# Editing a minibinder against a pyridoxal phosphate homeostasis protein

The surface this binder covered was mostly helical: a run of acidic side chains at one end, a hydrophobic patch in the middle and a pair of arginines at the other end. It belongs to the pyridoxal phosphate homeostasis protein of an Acidimicrobiia bacterium.

Target sequence: MIEHALGTVRQRIVAAASRAGRDPGSVTLVAVSKGRSVEEIQIAYDAGQRVFAESRPQELASKTPLLPADVAWHFVGPLQRNKVRLVRPAVALLHSLDRKSLAADWIKGKGQPPPALLQVNISHDPAKGGFDPMEVLPVADELVGWGVPVRGVMTIPALSENREETRDWFLALAEIGRRLATTHPTASEVSMGMTDDFELAIESGSTMVRVGRAIFEASY

Starting minibinder, 67 residues: HVTPEDRRIRRELFRKLLRLAMATGDDEVLKELILLRLYDRLVRVSKSAEERAEARRRIREIRRRYQ

Predicted structure:
């Protein structure tokens, strides 16, 4: 059930961090709840989960009022500029800041914008969003100057049946993240790894893993 | 078309560049690491024979530089 699955995922995170010589506390589990009912999310919350992510703006906006106020909502999906009004007020962290035009809308409005991760197109897939990997460091300088609280990097690489290729992409993102943190010390997060590869991502330097199916699907 | 030996050679070059980037903090080495992954992808997936040939040439240049 969800409580058991969450516990199993947490044990797998601890094991992967330990194999990598890392503190398990350095890895945040982000429970991806897209397509899950408020009841399913409440079960994971009652089992101690506090960080959840949505990938669709309207779904996020409809769920947040129905769940405890101490849930830390993240947004991990594509975000159109005209949907910023649904997401910006509801999240503690945007993972999917993937272009400067979105950042321009992100900083508009009352109060400080929520922190964001720069989404990087690490696999060079023309069908995917994300900044070019070679642009990340100068883009971070520019966006911090605009008032974006940049907290790190994120990627969703192309699907690959070759785990060594996936590892290389994760290692490259982690190195970009390390360089970013040198000039922006609060930008130390590395969001990479999902249900099928989060152990590999932890071994490659991930600080946030985004897991949905392994928590919420009975058949997983 | 990429052979198993070609994949191994490119992975070894990638890991060499990664270790060098980490050890030196050199931004030019990081740039070459990123470019190597781009060219490797183009060799495997580009529909353009000209683009694949250019990507192979660029990989050879990186390899010579970091022998």
């Amino acid at each position: 059930m969800i409580e058991h699955a969450l516990g199993t995922v947490r044990q797998r995170i601890v094991a992967a961090a330990s194999r990598a010589g890392r503190d398990p506390g350095s890895v945040t589990l982000v429970a991806v709840s897209k397509g899950r009912s408020v009841e399913e999310i409440q079960i994971a919350y009652d089992a101690g989960q506090r960080v959840f992510a949505e990938s669709r703006p309207q779904e996020l906006a409809s769920k947040t009022p129905l769940l405890p106020a101490d849930v830390a909502w993240h947004f991990v999906g594509p975000l159109q500029r005209n949907k910023v009004r649904l997401v910006r007020p509801a999240v503690a962290l945007l993972h999917s800041l993937d272009r400067k035009s979105l950042a321009a809308d992100w900083i508009k409005g009352k109060g400080q914008p929520p922190p964001a991760l720069l989404q990087v197109n690490i696999s060079h897939d023309p069908a995917k969003g994300g900044f070019d990997p070679m642009e990340v460091l100068p883009v971070a300088d520019e966006l911090v100057g605009w008032g974006v609280p940049v907290r790190g990097v994120m990627t969703i690489p192309a699907l690959s049946e070759n785990r060594e290729e996936t590892r290389d992409w994760f290692l490259a993102l982690a190195e970009i993240g390390r360089r970013l943190a040198t000039t922006h010390p609060t930008a130390s997060e590395v969001s990479m790894g999902m249900t099928d590869d989060f152990e590999l991502a932890i071994e490659s330097g991930s600080t946030m893993v985004r897991v949905g199916r392994a928590i919420f699907e009975a058949s997983y | 078309h990429v052979t198993p030996e070609d994949r191994r050679i490119r992975r070894e070059l990638f890991r060499k560049l990664l270790r060098l980037a980490m050890a030196t903090g050199d931004d030019e080495v990081l740039k070459e690491l990123i470019l190597l992954r781009l060219y490797d992808r183009l060799v495997r997936v580009s529909k353009s024979a000209e683009e694949r040939a250019e990507a192979r040439r660029r990989i050879r240049e990186i390899r010579r530089r970091y022998q």

The binder laid two helices across this surface, with the loop between them beside target R179. All structures and binding changes described here were computational predictions, not laboratory observations. Each mutant was built from, and compared with, the best design up to that point, called the parent sequence.

## A21H and D40H

The predicted verdict on A21H with D40H was strongly destabilizing for binding. Binder A21 had made a backbone hydrogen bond to target R179, while binder D40 sat near the like charge of target E165. The mutant could not be placed reliably. Histidine may have been too bulky at position 21, but the two edits were not separated.

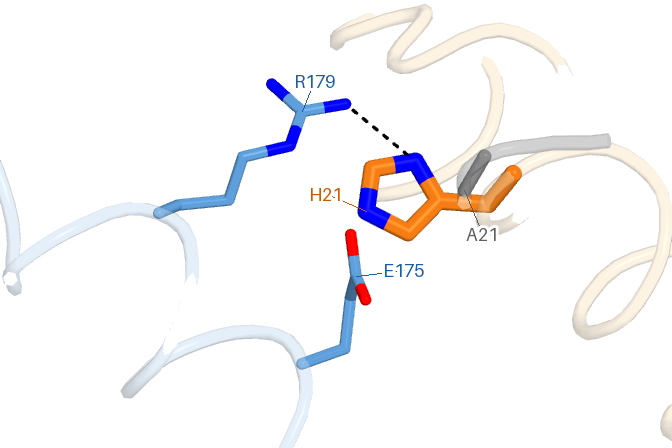
A21H beside target E175 and R179, with the old side chain gray, the new one orange and target residues blue. Only one of the repeated predictions is pictured each time, with dashes for its possible hydrogen bonds; a bond that most other predictions lack is treated as absent in the text.

## G25D and K31M

When G25D and K31M were introduced, the modelled complex was weaker. In the binder's loop, G25 had hydrogen-bonded through its backbone to target R179, and in the second helix K31 had rested against target M134. Glycine allows backbone shapes that other residues resist, so the loop may have been strained, though there was no dependable structure to check.

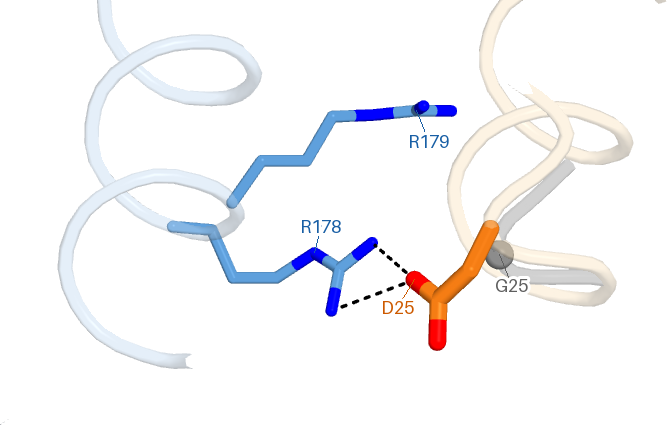
G25D with target R178 and R179.

## F14Y and A21E

Following F14Y and A21E, the binder was expected to hold the target far less tightly. Both sites lay on its first helix, F14 against target D168 and A21 by target R179. The mutant's binding position was uncertain. A glutamate near target E175 could have added both crowding and repulsion, although the tyrosine may also have contributed.

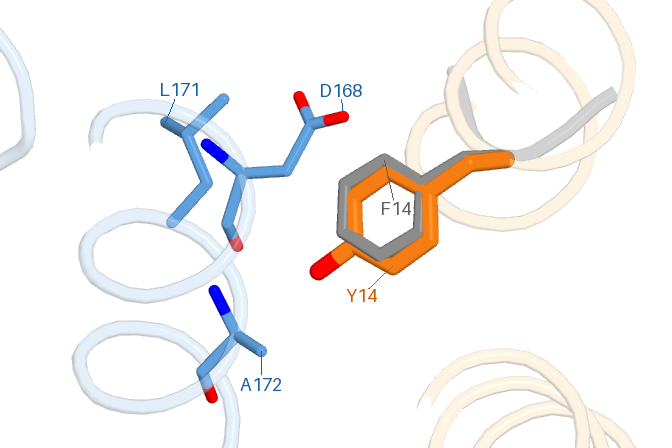
F14Y overlaid on the parent's pose, with target D168, L171 and A172.

## M22R

M22R was computed to be strongly stabilizing for binding. The methionine, on the binder's first helix, had only grazed target E175 and R178, whereas arginine formed a salt bridge with E175, a plausible source of the gain. Binder F14 and L33 also picked up target A172, while binder A21 traded its hydrogen bond for packing on target E175. M22R entered the parent sequence.

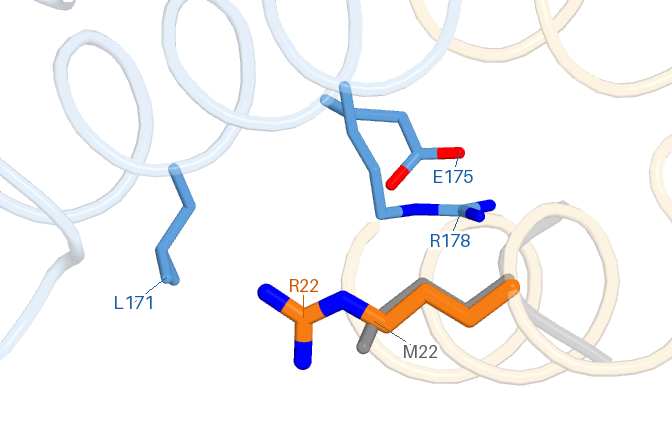
M22R with target L171, E175 and R178.

## F14K and A21D

With F14K and A21D in place, the predicted complex was much weaker. Binder F14 had covered target D168, L171 and A172, and binder A21 had sat against target E175. No trustworthy arrangement emerged for the mutant. Both edits put a charge where a nonpolar group had packed, which is usually costly because charged groups resist giving up their water.

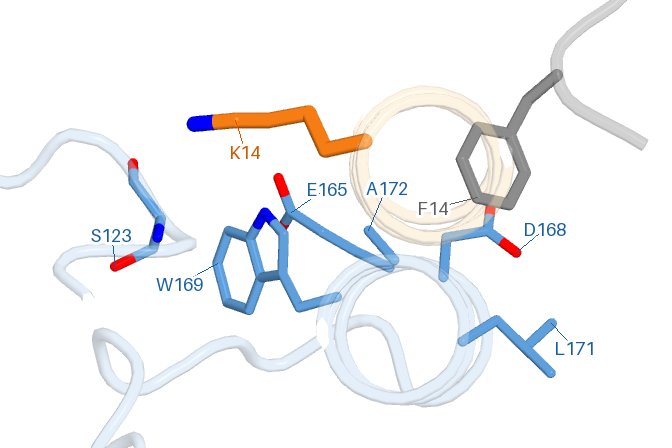
F14K overlaid on the parent's pose, with target residues including D168, L171 and A172.

## L38K and R44K

After L38K and R44K, the binder was predicted to bind more tightly, and both edits were carried forward. On its second helix, K38 lay against target H124 as leucine had, and K44 kept the salt bridge to target E165. Binder R41 shifted from target H124 to W169, and binder L35 left target M134. These modest changes did not clearly explain the gain or assign it to either edit.

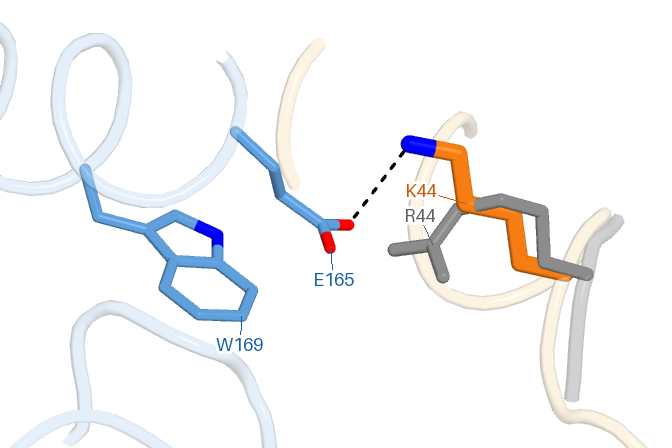
R44K with target E165 and W169.

## L18V and A21L

For L18V with A21L, the computed verdict was a large loss of binding. Binder L18 had touched target L171 and E175, and binder A21 also met E175. The mutant had no reliable placement. Valine may have fallen short, or leucine may have crowded the interface. Every replacement of A21 so far had fared badly, but always alongside another edit.

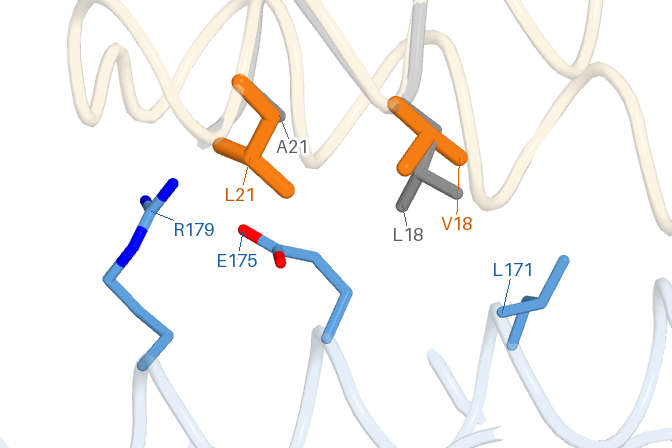
A21L and L18V overlaid on the parent's pose, with target L171, E175 and R179.

## L30I

When L30I was introduced alone, the modelled complex was far weaker. Either side chain packed against target R179 from the binder's second helix, so the contacts did not explain the drop. Isoleucine branches closer to the backbone than leucine, and that shape may have fitted poorly here.

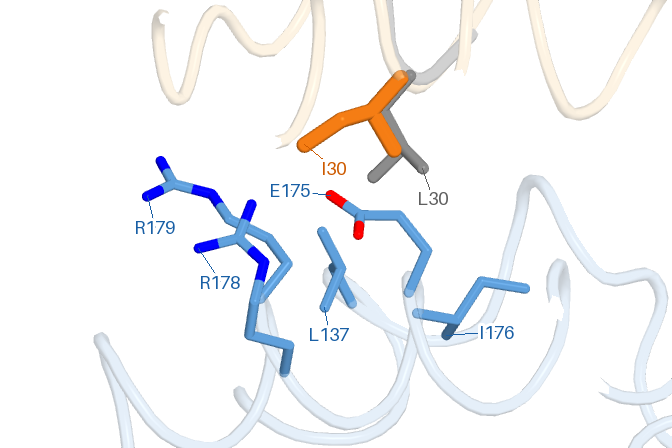
L30I with target L137, E175, I176, R178 and R179.

## I34R and R37K

Following I34R and R37K, much looser binding was expected. Binder I34 had occupied the hydrophobic patch of target P133, M134 and I176, while binder R37 formed a salt bridge with target D168. Pushing a charge into that patch seemed the likelier problem, but the edits came together and the mutant's structure was uncertain.

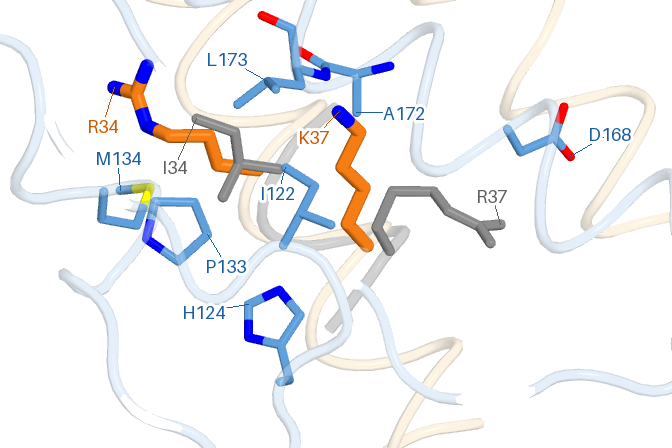
I34R and R37K overlaid on the parent's pose, with target residues including P133, M134 and D168.

## F14V and I34L

F14V with I34L was predicted to be destabilizing for binding. Binder L34 kept isoleucine's partners, but V14 reached only target D168, giving up L171 and A172. Binder R37 also lost its salt bridge to target D168. Removing the ring probably left the first helix less well packed, though leucine's different shape could have mattered too.

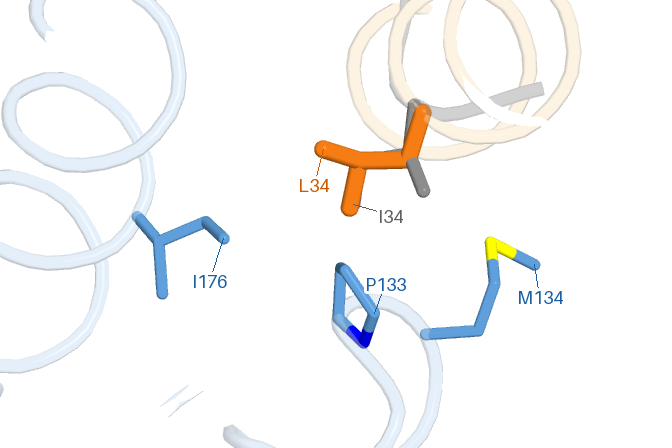
I34L with target P133, M134 and I176.

## R15D and K44R

When R15D and K44R were introduced, the computed complex was tighter, and this mutant became the parent sequence. Binder R15 had bridged to target E164 and D168 but also sat near the positive target R167; aspartate made no lasting contact. The restored binder R44 still paired with target E165, and binder L30 gained target E175 and I176. Less repulsion or better packing may have outweighed the lost bridges, but neither edit was tested alone.

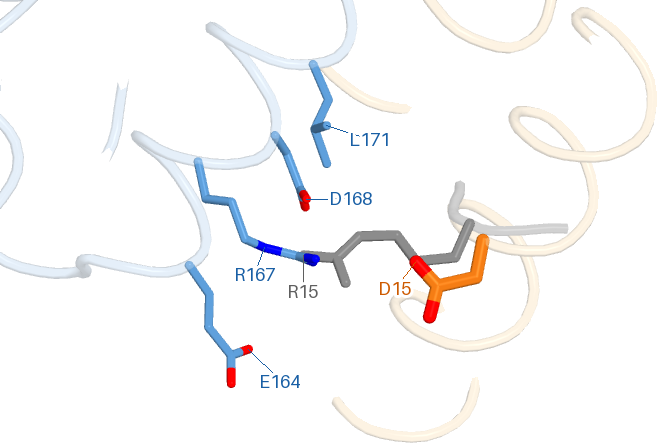
R15D with target E164, R167, D168 and L171.

## R22E

Following R22E, the binder was predicted to bind less tightly. Its arginine had paired with target E175 while lying near target R178. Glutamate reversed the arrangement, bridging to R178 and facing a like charge in E175. The unequal trade suggested that E175 was the more influential neighbour.

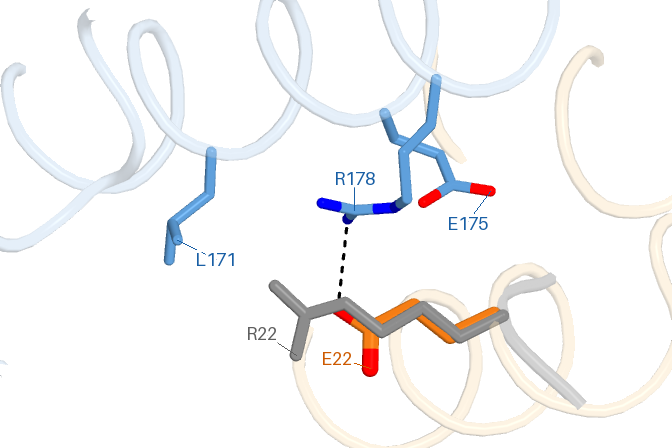
R22E with target L171, E175 and R178.

## R10Y

The modelled verdict on R10Y was stabilizing for binding, and the edit was kept. On the binder's first helix, R10 had no consistent partner, whereas tyrosine lay against target D168 and hydrogen-bonded to it. A ring tipped with a hydroxyl can offer an aspartate both kinds of contact, which apparently outweighed the loss of the salt bridge from binder R37 to that same residue.

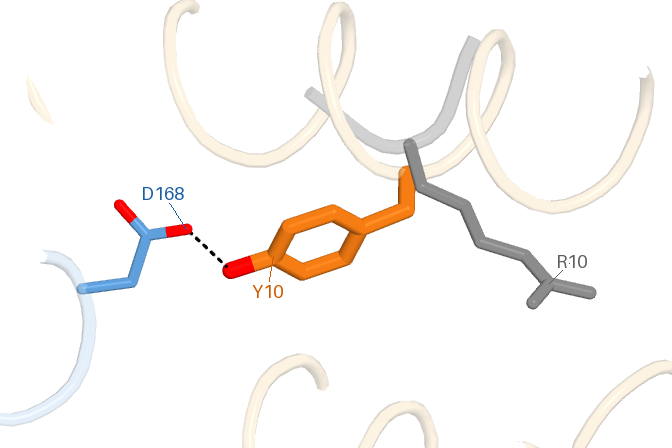
R10Y with target D168.

## R22M

When R22M restored the original methionine, the predicted complex was about as tight as the parent's. The salt bridge to target E175 gave way to packing against target R178, and binder R44 gained a bridge to target E164. Those contacts may have compensated, so arginine's earlier advantage seemed to depend on the surrounding sequence. The parent sequence retained R22.

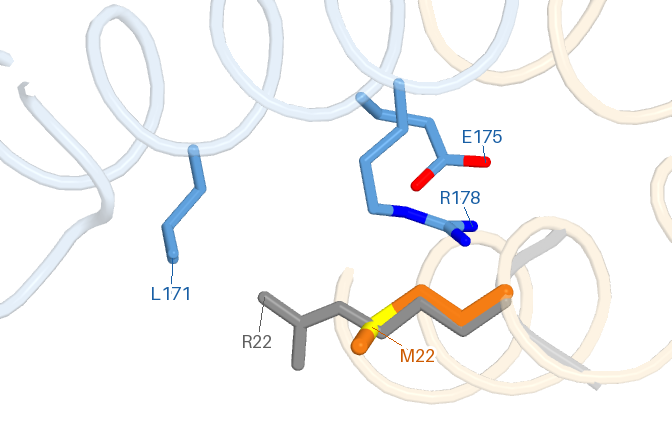
R22M with target L171, E175 and R178.

## Y10F and L30I

After Y10F and L30I, the binder was expected to bind far less tightly. Lacking the hydroxyl, binder F10 lost the hydrogen bond and hardly reached target D168. Binder I30 kept target R179 but lost E175 and I176. L30I had already been very costly alone, so it may have accounted for much of this loss.

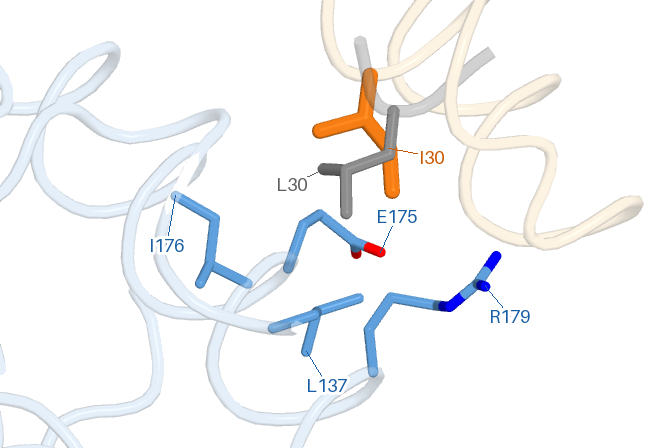
L30I with target L137, E175, I176 and R179.

## R11F and R37M

R11F with R37M was computed to destabilize binding. Binder R11 had formed salt bridges with target E164 and D168, and binder R37 with target E165. Phenylalanine still touched target E164 and D168, and methionine met target I122, W169 and A172, but neither could pair with a charge. Binder Y10 also lost its hold on target D168. The new packing apparently did not cover these losses.

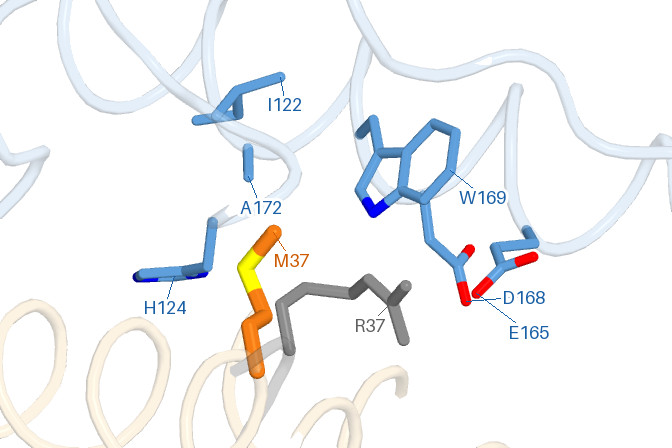
R37M with target residues including I122, E165, W169 and A172.

## F14Y and R37L

With F14Y and R37L introduced, the modelled complex was about as tight as before, and the parent sequence stayed unchanged. Binder Y14 lost target L171 but hydrogen-bonded to the backbone of D168. Binder L37 kept only target W169, while binder R41 moved to target S123 and D125. The new polar contacts may have offset the lost bridges to target E165. The result also pointed to A21E as the likelier culprit in the earlier F14Y mutant.

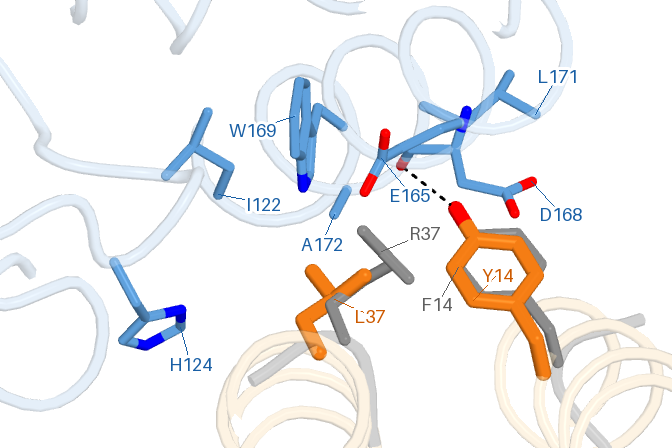
R37L and F14Y with target residues including E165, D168, W169 and L171.

## K31S and R41D

Following K31S and R41D, predicted binding was far weaker. The short binder S31 scarcely reached target M134. Binder D41 hydrogen-bonded to target H124 and W169, but set a negative charge beside target E165, where arginine had made a salt bridge. Binder R37 lost its bridge to that glutamate as well. Repulsion and lost packing could both have contributed.

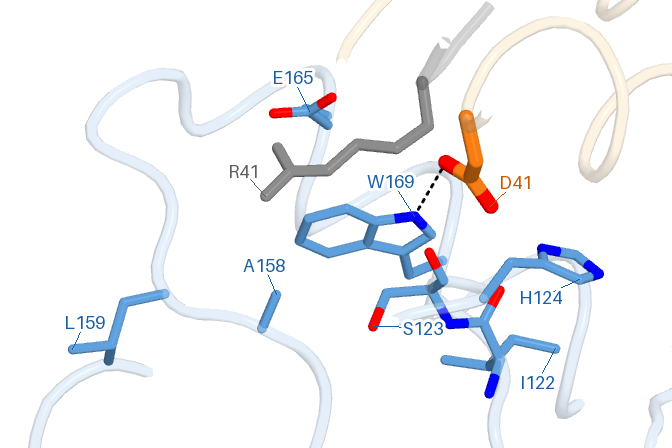
R41D with target residues including H124, E165 and W169.

## The resulting design

The best design overall carried R10Y, R15D, M22R and L38K, with position 44 back at arginine. It was predicted to bind far better than the start, with a confidently modelled interface.

Final sequence: HVTPEDRRIYRELFDKLLRLARATGDDEVLKELILLRKYDRLVRVSKSAEERAEARRRIREIRRRYQ

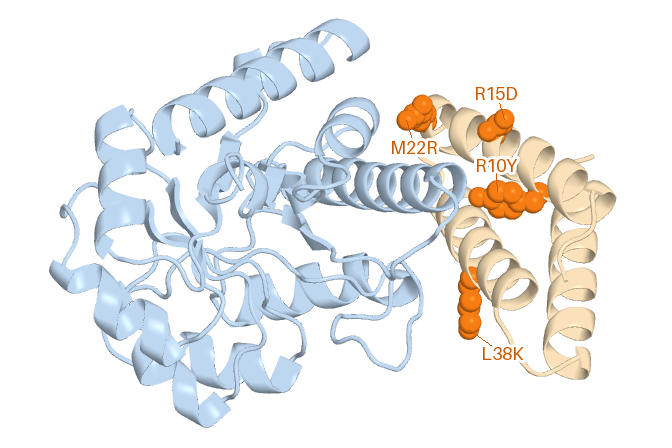
The whole final complex, with the target pale blue, the binder pale orange and side chains that differ from the start as orange spheres.

## What this target wants from a binder

The predictions favored a nonpolar centre with closely matched shapes: binder I34 on target P133, M134 and I176, binder L30 on target E175, I176 and R179, and binder L18 and an aromatic residue at 14 near target L171 and D168. Leucine at 30 had the most direct support, since even isoleucine was very costly.

Around the acidic target E164, E165 and D168, they favored tyrosine at binder position 10 and positive side chains at 11, 41 and 44, though the evidence for those charges came from paired edits. Not every salt bridge was needed: binder R15 and R37 could each be replaced in suitable company. At the other end, binder G25 and D27 held target R179, and binder position 22 suited arginine or, in the later sequence, methionine.

The predictions argued against glutamate at binder position 22. Less directly, they also argued against anything larger than alanine at 21, a charge at 14 or 34, and aspartate at 25 or 41.